The target was a saposin B-type domain-containing protein from soybean (Glycine max).

Target sequence: MSNEIKLIFHHNGKFIQNGNGALEYVDGEFCVWEEVETDLVNVWTPQELCKACRNYVKFVSVCYLVHGIGLQKLENDRDVLSMCQIGLADPKKRSACILIKC

The site centered on the target strand running from E29 to W33, flanked by the loop residues D27, G28, E34 and E35. Other strands contributed residues including K6, I8, H10, E24, Y25, L65 and L99. The starting design, a 69-residue minibinder, met this surface with its first helix and first strand.

Starting sequence: PPKSRFEVSDELIEILSEAGLKRFPYFPRNGKIVVEVKDDNGLLFVVEEDSPEEAIEEVRRVVRERRRQ

Modelled complex:
């Protein structure tokens, strides 16, 4: 049984609040990791995978995308589980967006 | 801007996943949009365009050409 997702990393940008008070991620770039096993994803995964995209030294904040709601902070194992469950819930996409600020 | 960053990444993923391509950094450089498409052996090709829409279409064109030969 496959429980793999795509991880889409948005980095080298910044978080701002828009006119509605919701968080947005502006500027920056992204890269994609395919076939990531959700059982192996943890709070350190964003740092480990983003090193291959660019050589970042430290991360200040990390968010993930919840479709229809917006950006939510990714701070603990419960957040990781939520991100992976949301990513697996759409069988067509099977992906999760992670956004970081250094 | 007409496309969100999530729409851009979704479109690129759709094109490149069908070709079996797993890592494709997308970033701005010198006022342009760059997409680097890589496999396990390294860099396959690079697209550099003025807009996300143009970058998506050029990636699509290159992938189609590579599928022919």

Each variant was made from the best design so far, called the reference, and compared with it. All structures and effects on binding were computed, and none was tested by experiment.

## Variant 1: R23I

Binder R23, in the first strand, lay against target W33. With R23I, modeled binding fell below that of the reference. No reliable pose emerged, and the change was dropped. A branched hydrocarbon may suit this position less well than a longer, polar-tipped side chain.

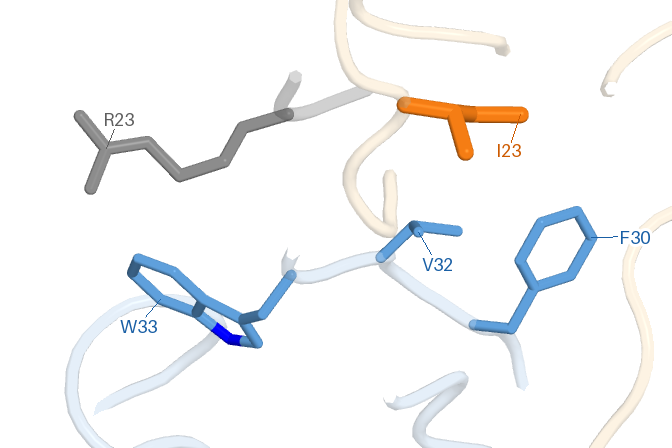
R23I is overlaid on the reference pose near target F30, V32 and W33, with the old side chain gray, the new one orange and target residues blue. Here and below, any dashes link polar atoms that lie close in one sampled model; the text counts only contacts that most of the models share.

## Variant 2: Y26H and F27Y

Binder Y26 packed against target F30 and shared a backbone hydrogen bond with it, while binder F27 touched target E29. Together, Y26H and F27Y were predicted to disfavor binding and were discarded. The binder could not be placed with confidence. Both changes made the rings more polar, but their effects could not be separated.

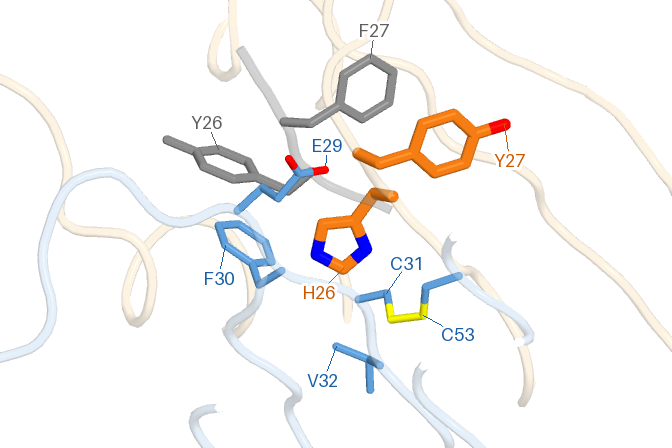
Y26H and F27Y are shown with target E29, F30, C31, V32 and C53.

## Variant 3: S9A

Binder S9, in the first helix, rested on target F30. Predicted binding was essentially unaffected by S9A, so the reference stayed. Alanine made the same contact, suggesting that the serine hydroxyl contributed little.

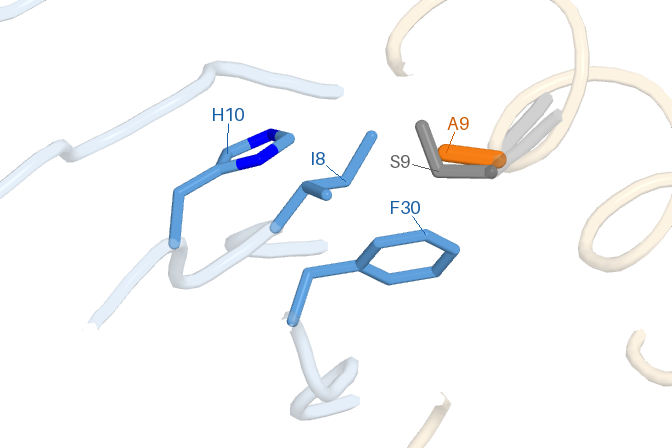
S9A is shown with target I8, H10 and F30.

## Variant 4: R5A

Binder R5, in the same helix, packed against target H10 and Y25 and hydrogen-bonded to H10 and the D27 backbone. The R5A variant was predicted to bind more loosely than the reference and was set aside. Its pose was uncertain, plausibly because a methyl group offers neither the reach nor the hydrogen bonds of arginine.

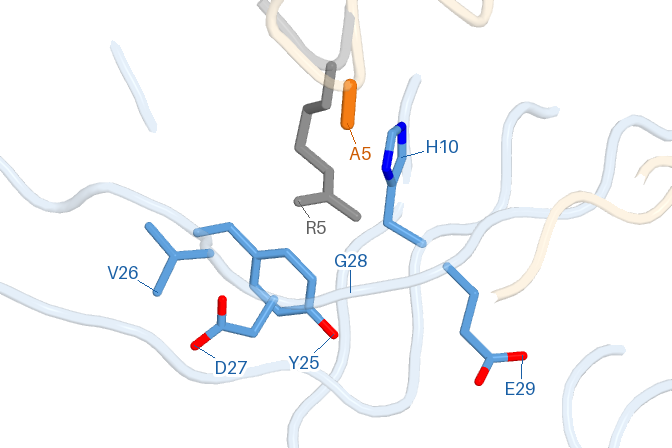
R5A is shown with target H10 and Y25 through E29.

## Variant 5: F27L

F27L replaced the binder ring that lay against target E29 with an aliphatic side chain. In the model, binding declined, and the change was not kept. No dependable complex was obtained, and the modest original contact did not explain the loss.

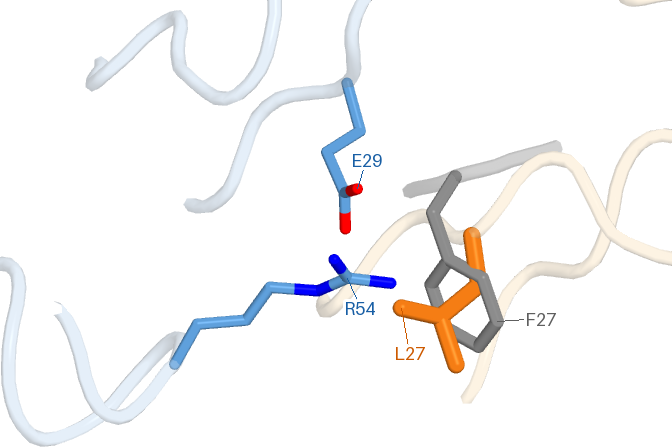
F27L is overlaid on the reference pose beside target E29 and R54.

## Variant 6: R23K

R23K exchanged the binder arginine on target W33 for another positive residue. The change was computed to work against binding and was dropped. The pose was again unresolved, suggesting that positive charge alone did not satisfy this position.

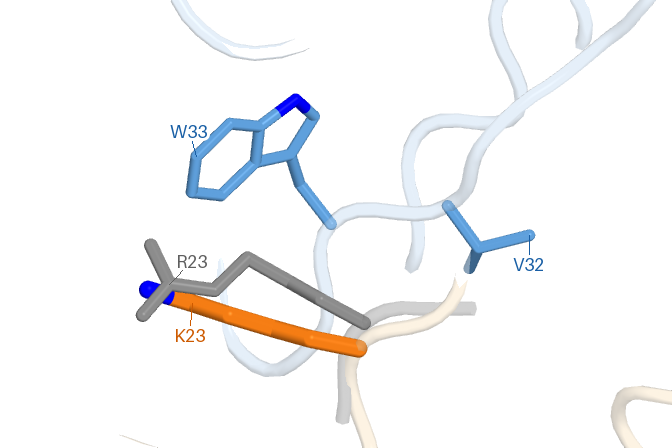
R23K is overlaid on the reference pose beside target V32 and W33.

## Variant 7: R5Q and P25S

R5Q altered the binder residue that contacted target H10, Y25 and D27, and P25S replaced a strand proline resting on target C31. Predicted binding was enhanced, and this variant became the reference.

Binder Q5 kept the hydrogen bond to target H10 and the packing on H10 and Y25. It also packed against target G28 and F30 and hydrogen-bonded to the backbone of Y25, G28 and E29. Binder S25 still touched target C31. Elsewhere, binder S4 gained a hydrogen bond to target E24 and binder F6 reached target E24 and Y25, while the salt bridge from binder D10 to target K93 disappeared.

An amide both donates and accepts hydrogen bonds, which may suit exposed backbone, and removing proline may have relaxed the strand. Neither change could be credited alone.

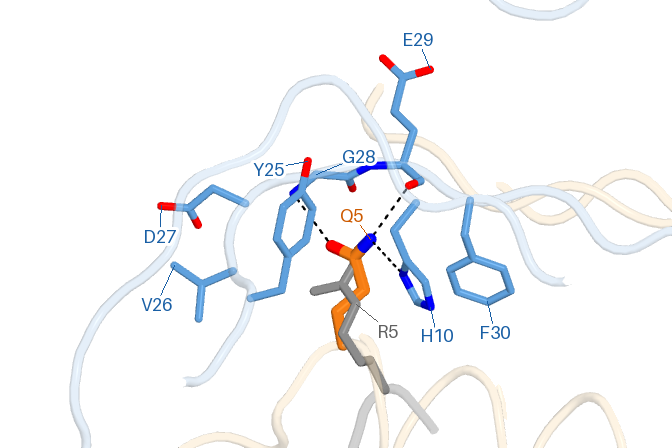
R5Q is shown with target H10 and Y25 through F30.

## Variant 8: R23Q and S25V

Binder R23 and S25 packed against target W33 and C31, respectively. With R23Q and S25V, the binder was predicted to be looser than the reference, and the pair was discarded. Both contacts persisted, but binder S4 lost its hydrogen bond to target E24. The local packing offered no clear explanation.

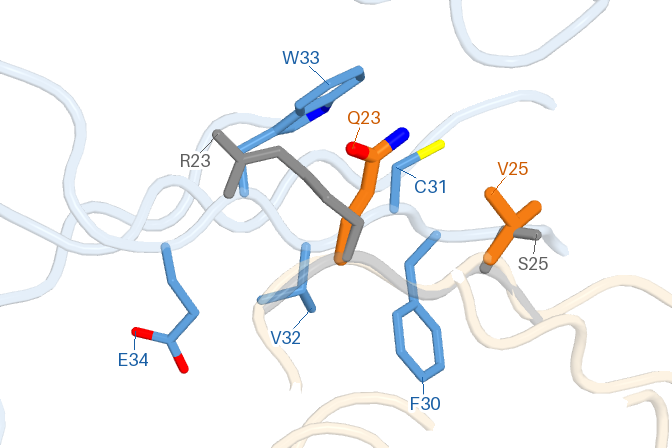
R23Q and S25V are shown with target F30 through E34.

## Variant 9: S4A, Q5N and F6M

Binder S4 hydrogen-bonded to target E24, binder Q5 to target H10 and nearby backbone, and binder F6 packed against a patch including target Y25, L65 and L99. After S4A, Q5N and F6M, modeled binding dropped sharply, and the reference stood. No trustworthy pose remained. Removing a hydroxyl, shortening an amide and losing a ring may together have unseated this end of the helix.

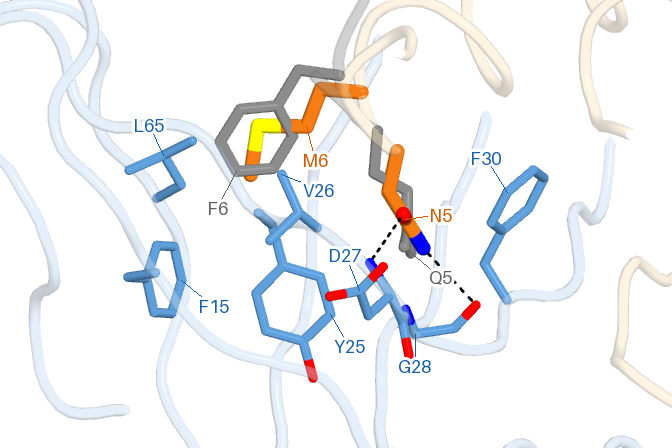
Q5N and F6M are shown with target F15, Y25 through G28, F30 and L65.

## Variant 10: L21K, K22H and Y26H

Binder L21 grazed target E34, binder K22 formed a backbone hydrogen bond with target E34 and a salt bridge with E35, and binder Y26 paired with target F30. L21K, K22H and Y26H were predicted to disfavor binding strongly and were rejected. The model found no convincing placement. Mostly uncharged histidine would be a poor partner for target E35, although the other changes may also have contributed.

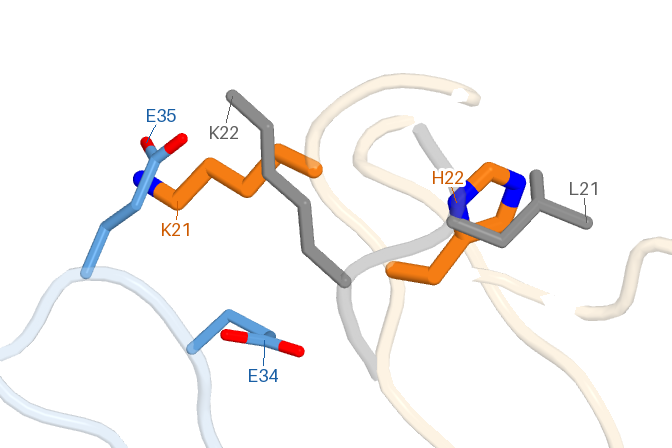
K22H and L21K are overlaid on the reference pose beside target E34 and E35.

## Variant 11: P28R

Binder P28, in the first strand, lay against target E29. P28R improved predicted binding and was carried forward. The arginine packed against target D27 and hydrogen-bonded to the G28 backbone, while its own backbone bonded to target E29. Proline lacks a backbone NH, so replacing it probably helped, and a positive side chain may also have suited this acidic loop.

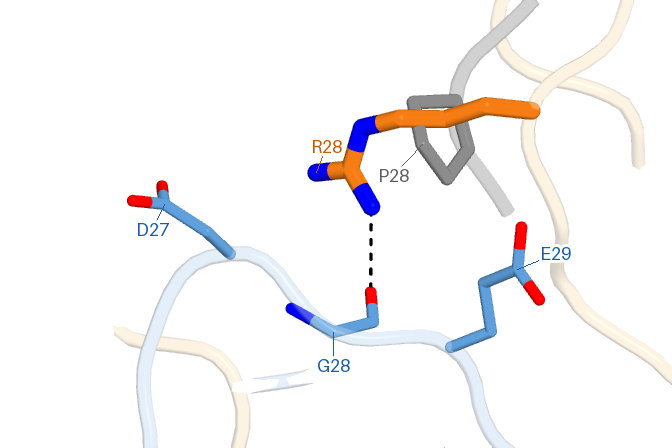
P28R is shown with target D27, G28 and E29.

## Variant 12: R23Q

R23Q was now made alone, at the binder position resting on target W33. The variant was predicted to bind more tightly and became the reference. Glutamine kept the W33 contact, so the contacts did not explain the gain. Its flat, polar end, a feature shared with arginine but not lysine or isoleucine, may suit the indole ring. The result cast suspicion on S25V in variant 8, although that variant also lacked P28R.

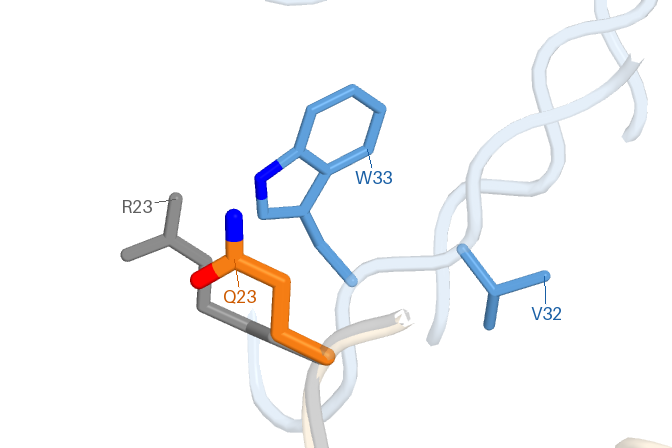
R23Q is shown with target V32 and W33.

## Variant 13: S25A, R28F and E36Q

Binder S25 touched target C31, binder R28 engaged target D27 through E29, and binder E36, in the second strand, had no persistent target contact. With S25A, R28F and E36Q, modeled binding decreased, and none was retained.

Binder A25 only brushed target F30 and C31, and binder Q36 still made no steady contact. Binder F28 packed against target G28 and E29 and kept the backbone bond to E29, but lost the hydrogen bond to G28. That loss or the lighter contact at binder position 25 could have been responsible.

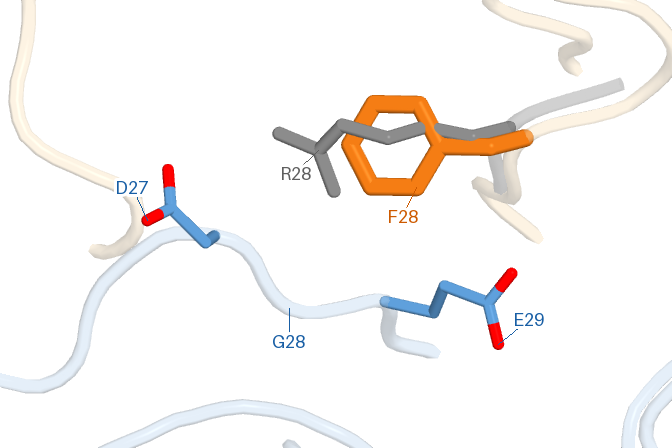
R28F is shown with target D27, G28 and E29.

## Variant 14: L12M, Q23S and Y26W

Binder L12 and Y26 both packed against target F30, and binder Q23 against target W33. L12M, Q23S and Y26W were computed to be strongly unfavorable for binding and were dropped. The binder's position became uncertain. Tryptophan may have crowded target F30, or serine may have fallen short of W33.

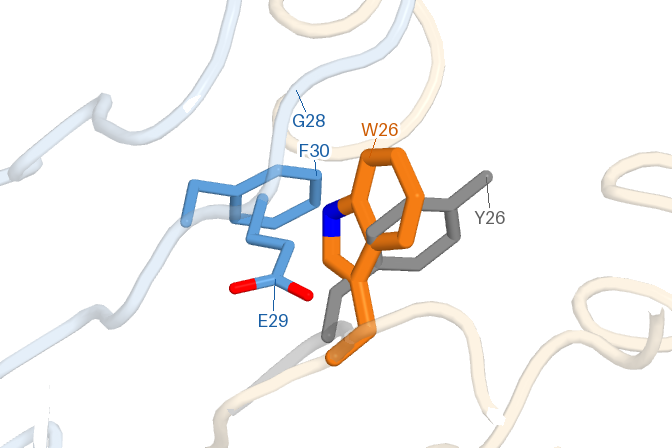
Y26W is overlaid on the reference pose beside target G28, E29 and F30.

## Variant 15: F6T, L21E and F27G

Binder F6 packed against target H10, Y25, L65 and L99, binder L21 skimmed target E34, and binder F27 touched target E29. Predicted binding was greatly diminished by F6T, L21E and F27G, and the reference was kept.

Binder T6 and E21 made no lasting contacts, and binder G27 scarcely reached target E29. Binder L12 also lost its packing on target F30, K22 its packing on target E35, and R28 its hydrogen bond to target G28. Lost aromatic packing, repulsion from the acidic loop and a more flexible strand were all plausible causes.

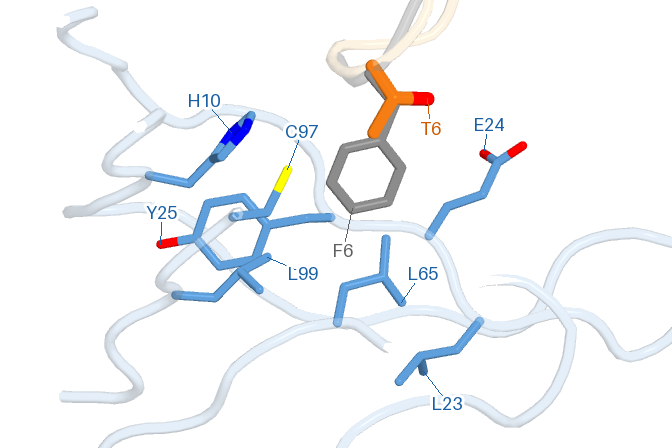
F6T is shown with target H10, L23, E24, Y25, L65, C97 and L99.

## Variant 16: S9V, F24Y and F27I

Binder S9 touched target F30, and binder F27 touched target E29. Binder F24 packed against target F30 and V32 and shared a backbone hydrogen bond with V32. With S9V, F24Y and F27I, the binder was predicted to be tighter than the reference, and all were kept.

Binder V9 reached target H10 as well as F30, while binder Y24 kept its V32 contacts but no longer packed on F30. Binder I27 only grazed target E29, against which binder R28 now packed. Valine may have filled space that serine and alanine left open, and isoleucine favors strands more than leucine does, but no change was isolated.

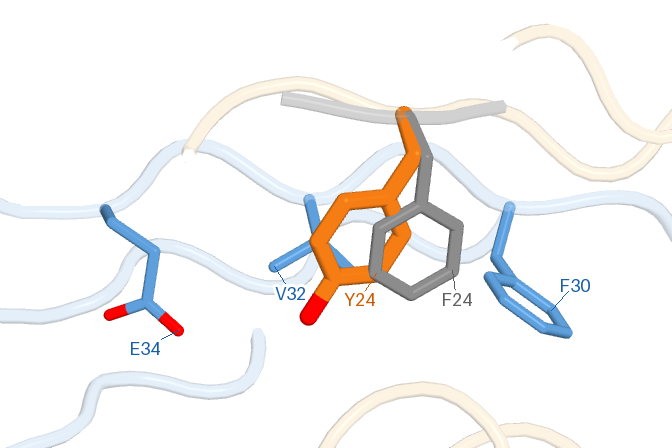
F24Y is shown with target F30, V32 and E34.

## The resulting design

Variant 16 was the best overall, carrying R5Q, S9V, R23Q, F24Y, P25S, F27I and P28R. Its interface was modeled with confidence, and its predicted binding far exceeded that of the starting design.

Final sequence: PPKSQFEVVDELIEILSEAGLKQYSYIRRNGKIVVEVKDDNGLLFVVEEDSPEEAIEEVRRVVRERRRQ

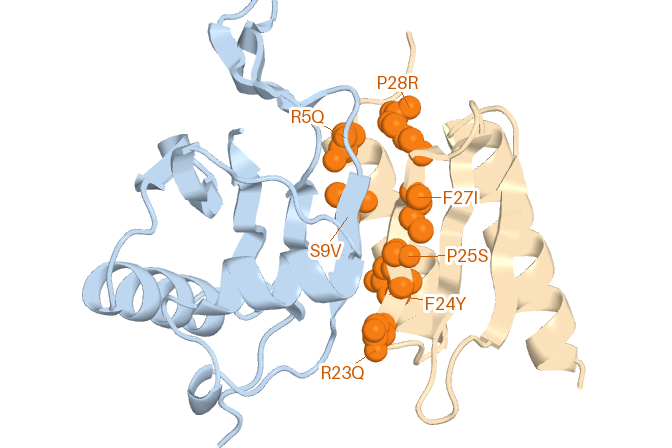
The final complex is shown with the target pale blue, the binder pale orange and the changed side chains as orange spheres.

The predictions favored a binder that paired its backbone with target F30, V32 and E34 and covered the adjacent surface with a helix. In that helix, they favored glutamine at position 5 for target H10 and the G28–E29 backbone, and phenylalanine at 6 for target Y25, L65 and L99. Binder V8, V9 and L12 supplied nonpolar packing on target F30, and I13 on target K6, I8 and V32. Binder S17, never varied, hydrogen-bonded to target E34.

Along the pairing segment, the favored binder had lysine at 22 for target E35, glutamine at 23 for target W33, tyrosines at 24 and 26, serine at 25 and arginine at 28 for the acidic loop.

The predictions argued against alanine at binder position 5, isoleucine or lysine at 23, leucine at 27 and proline at 28. Replacing binder F6, K22 or Y26, or putting valine or alanine at 25, also appeared best avoided, although that evidence came only from combined changes.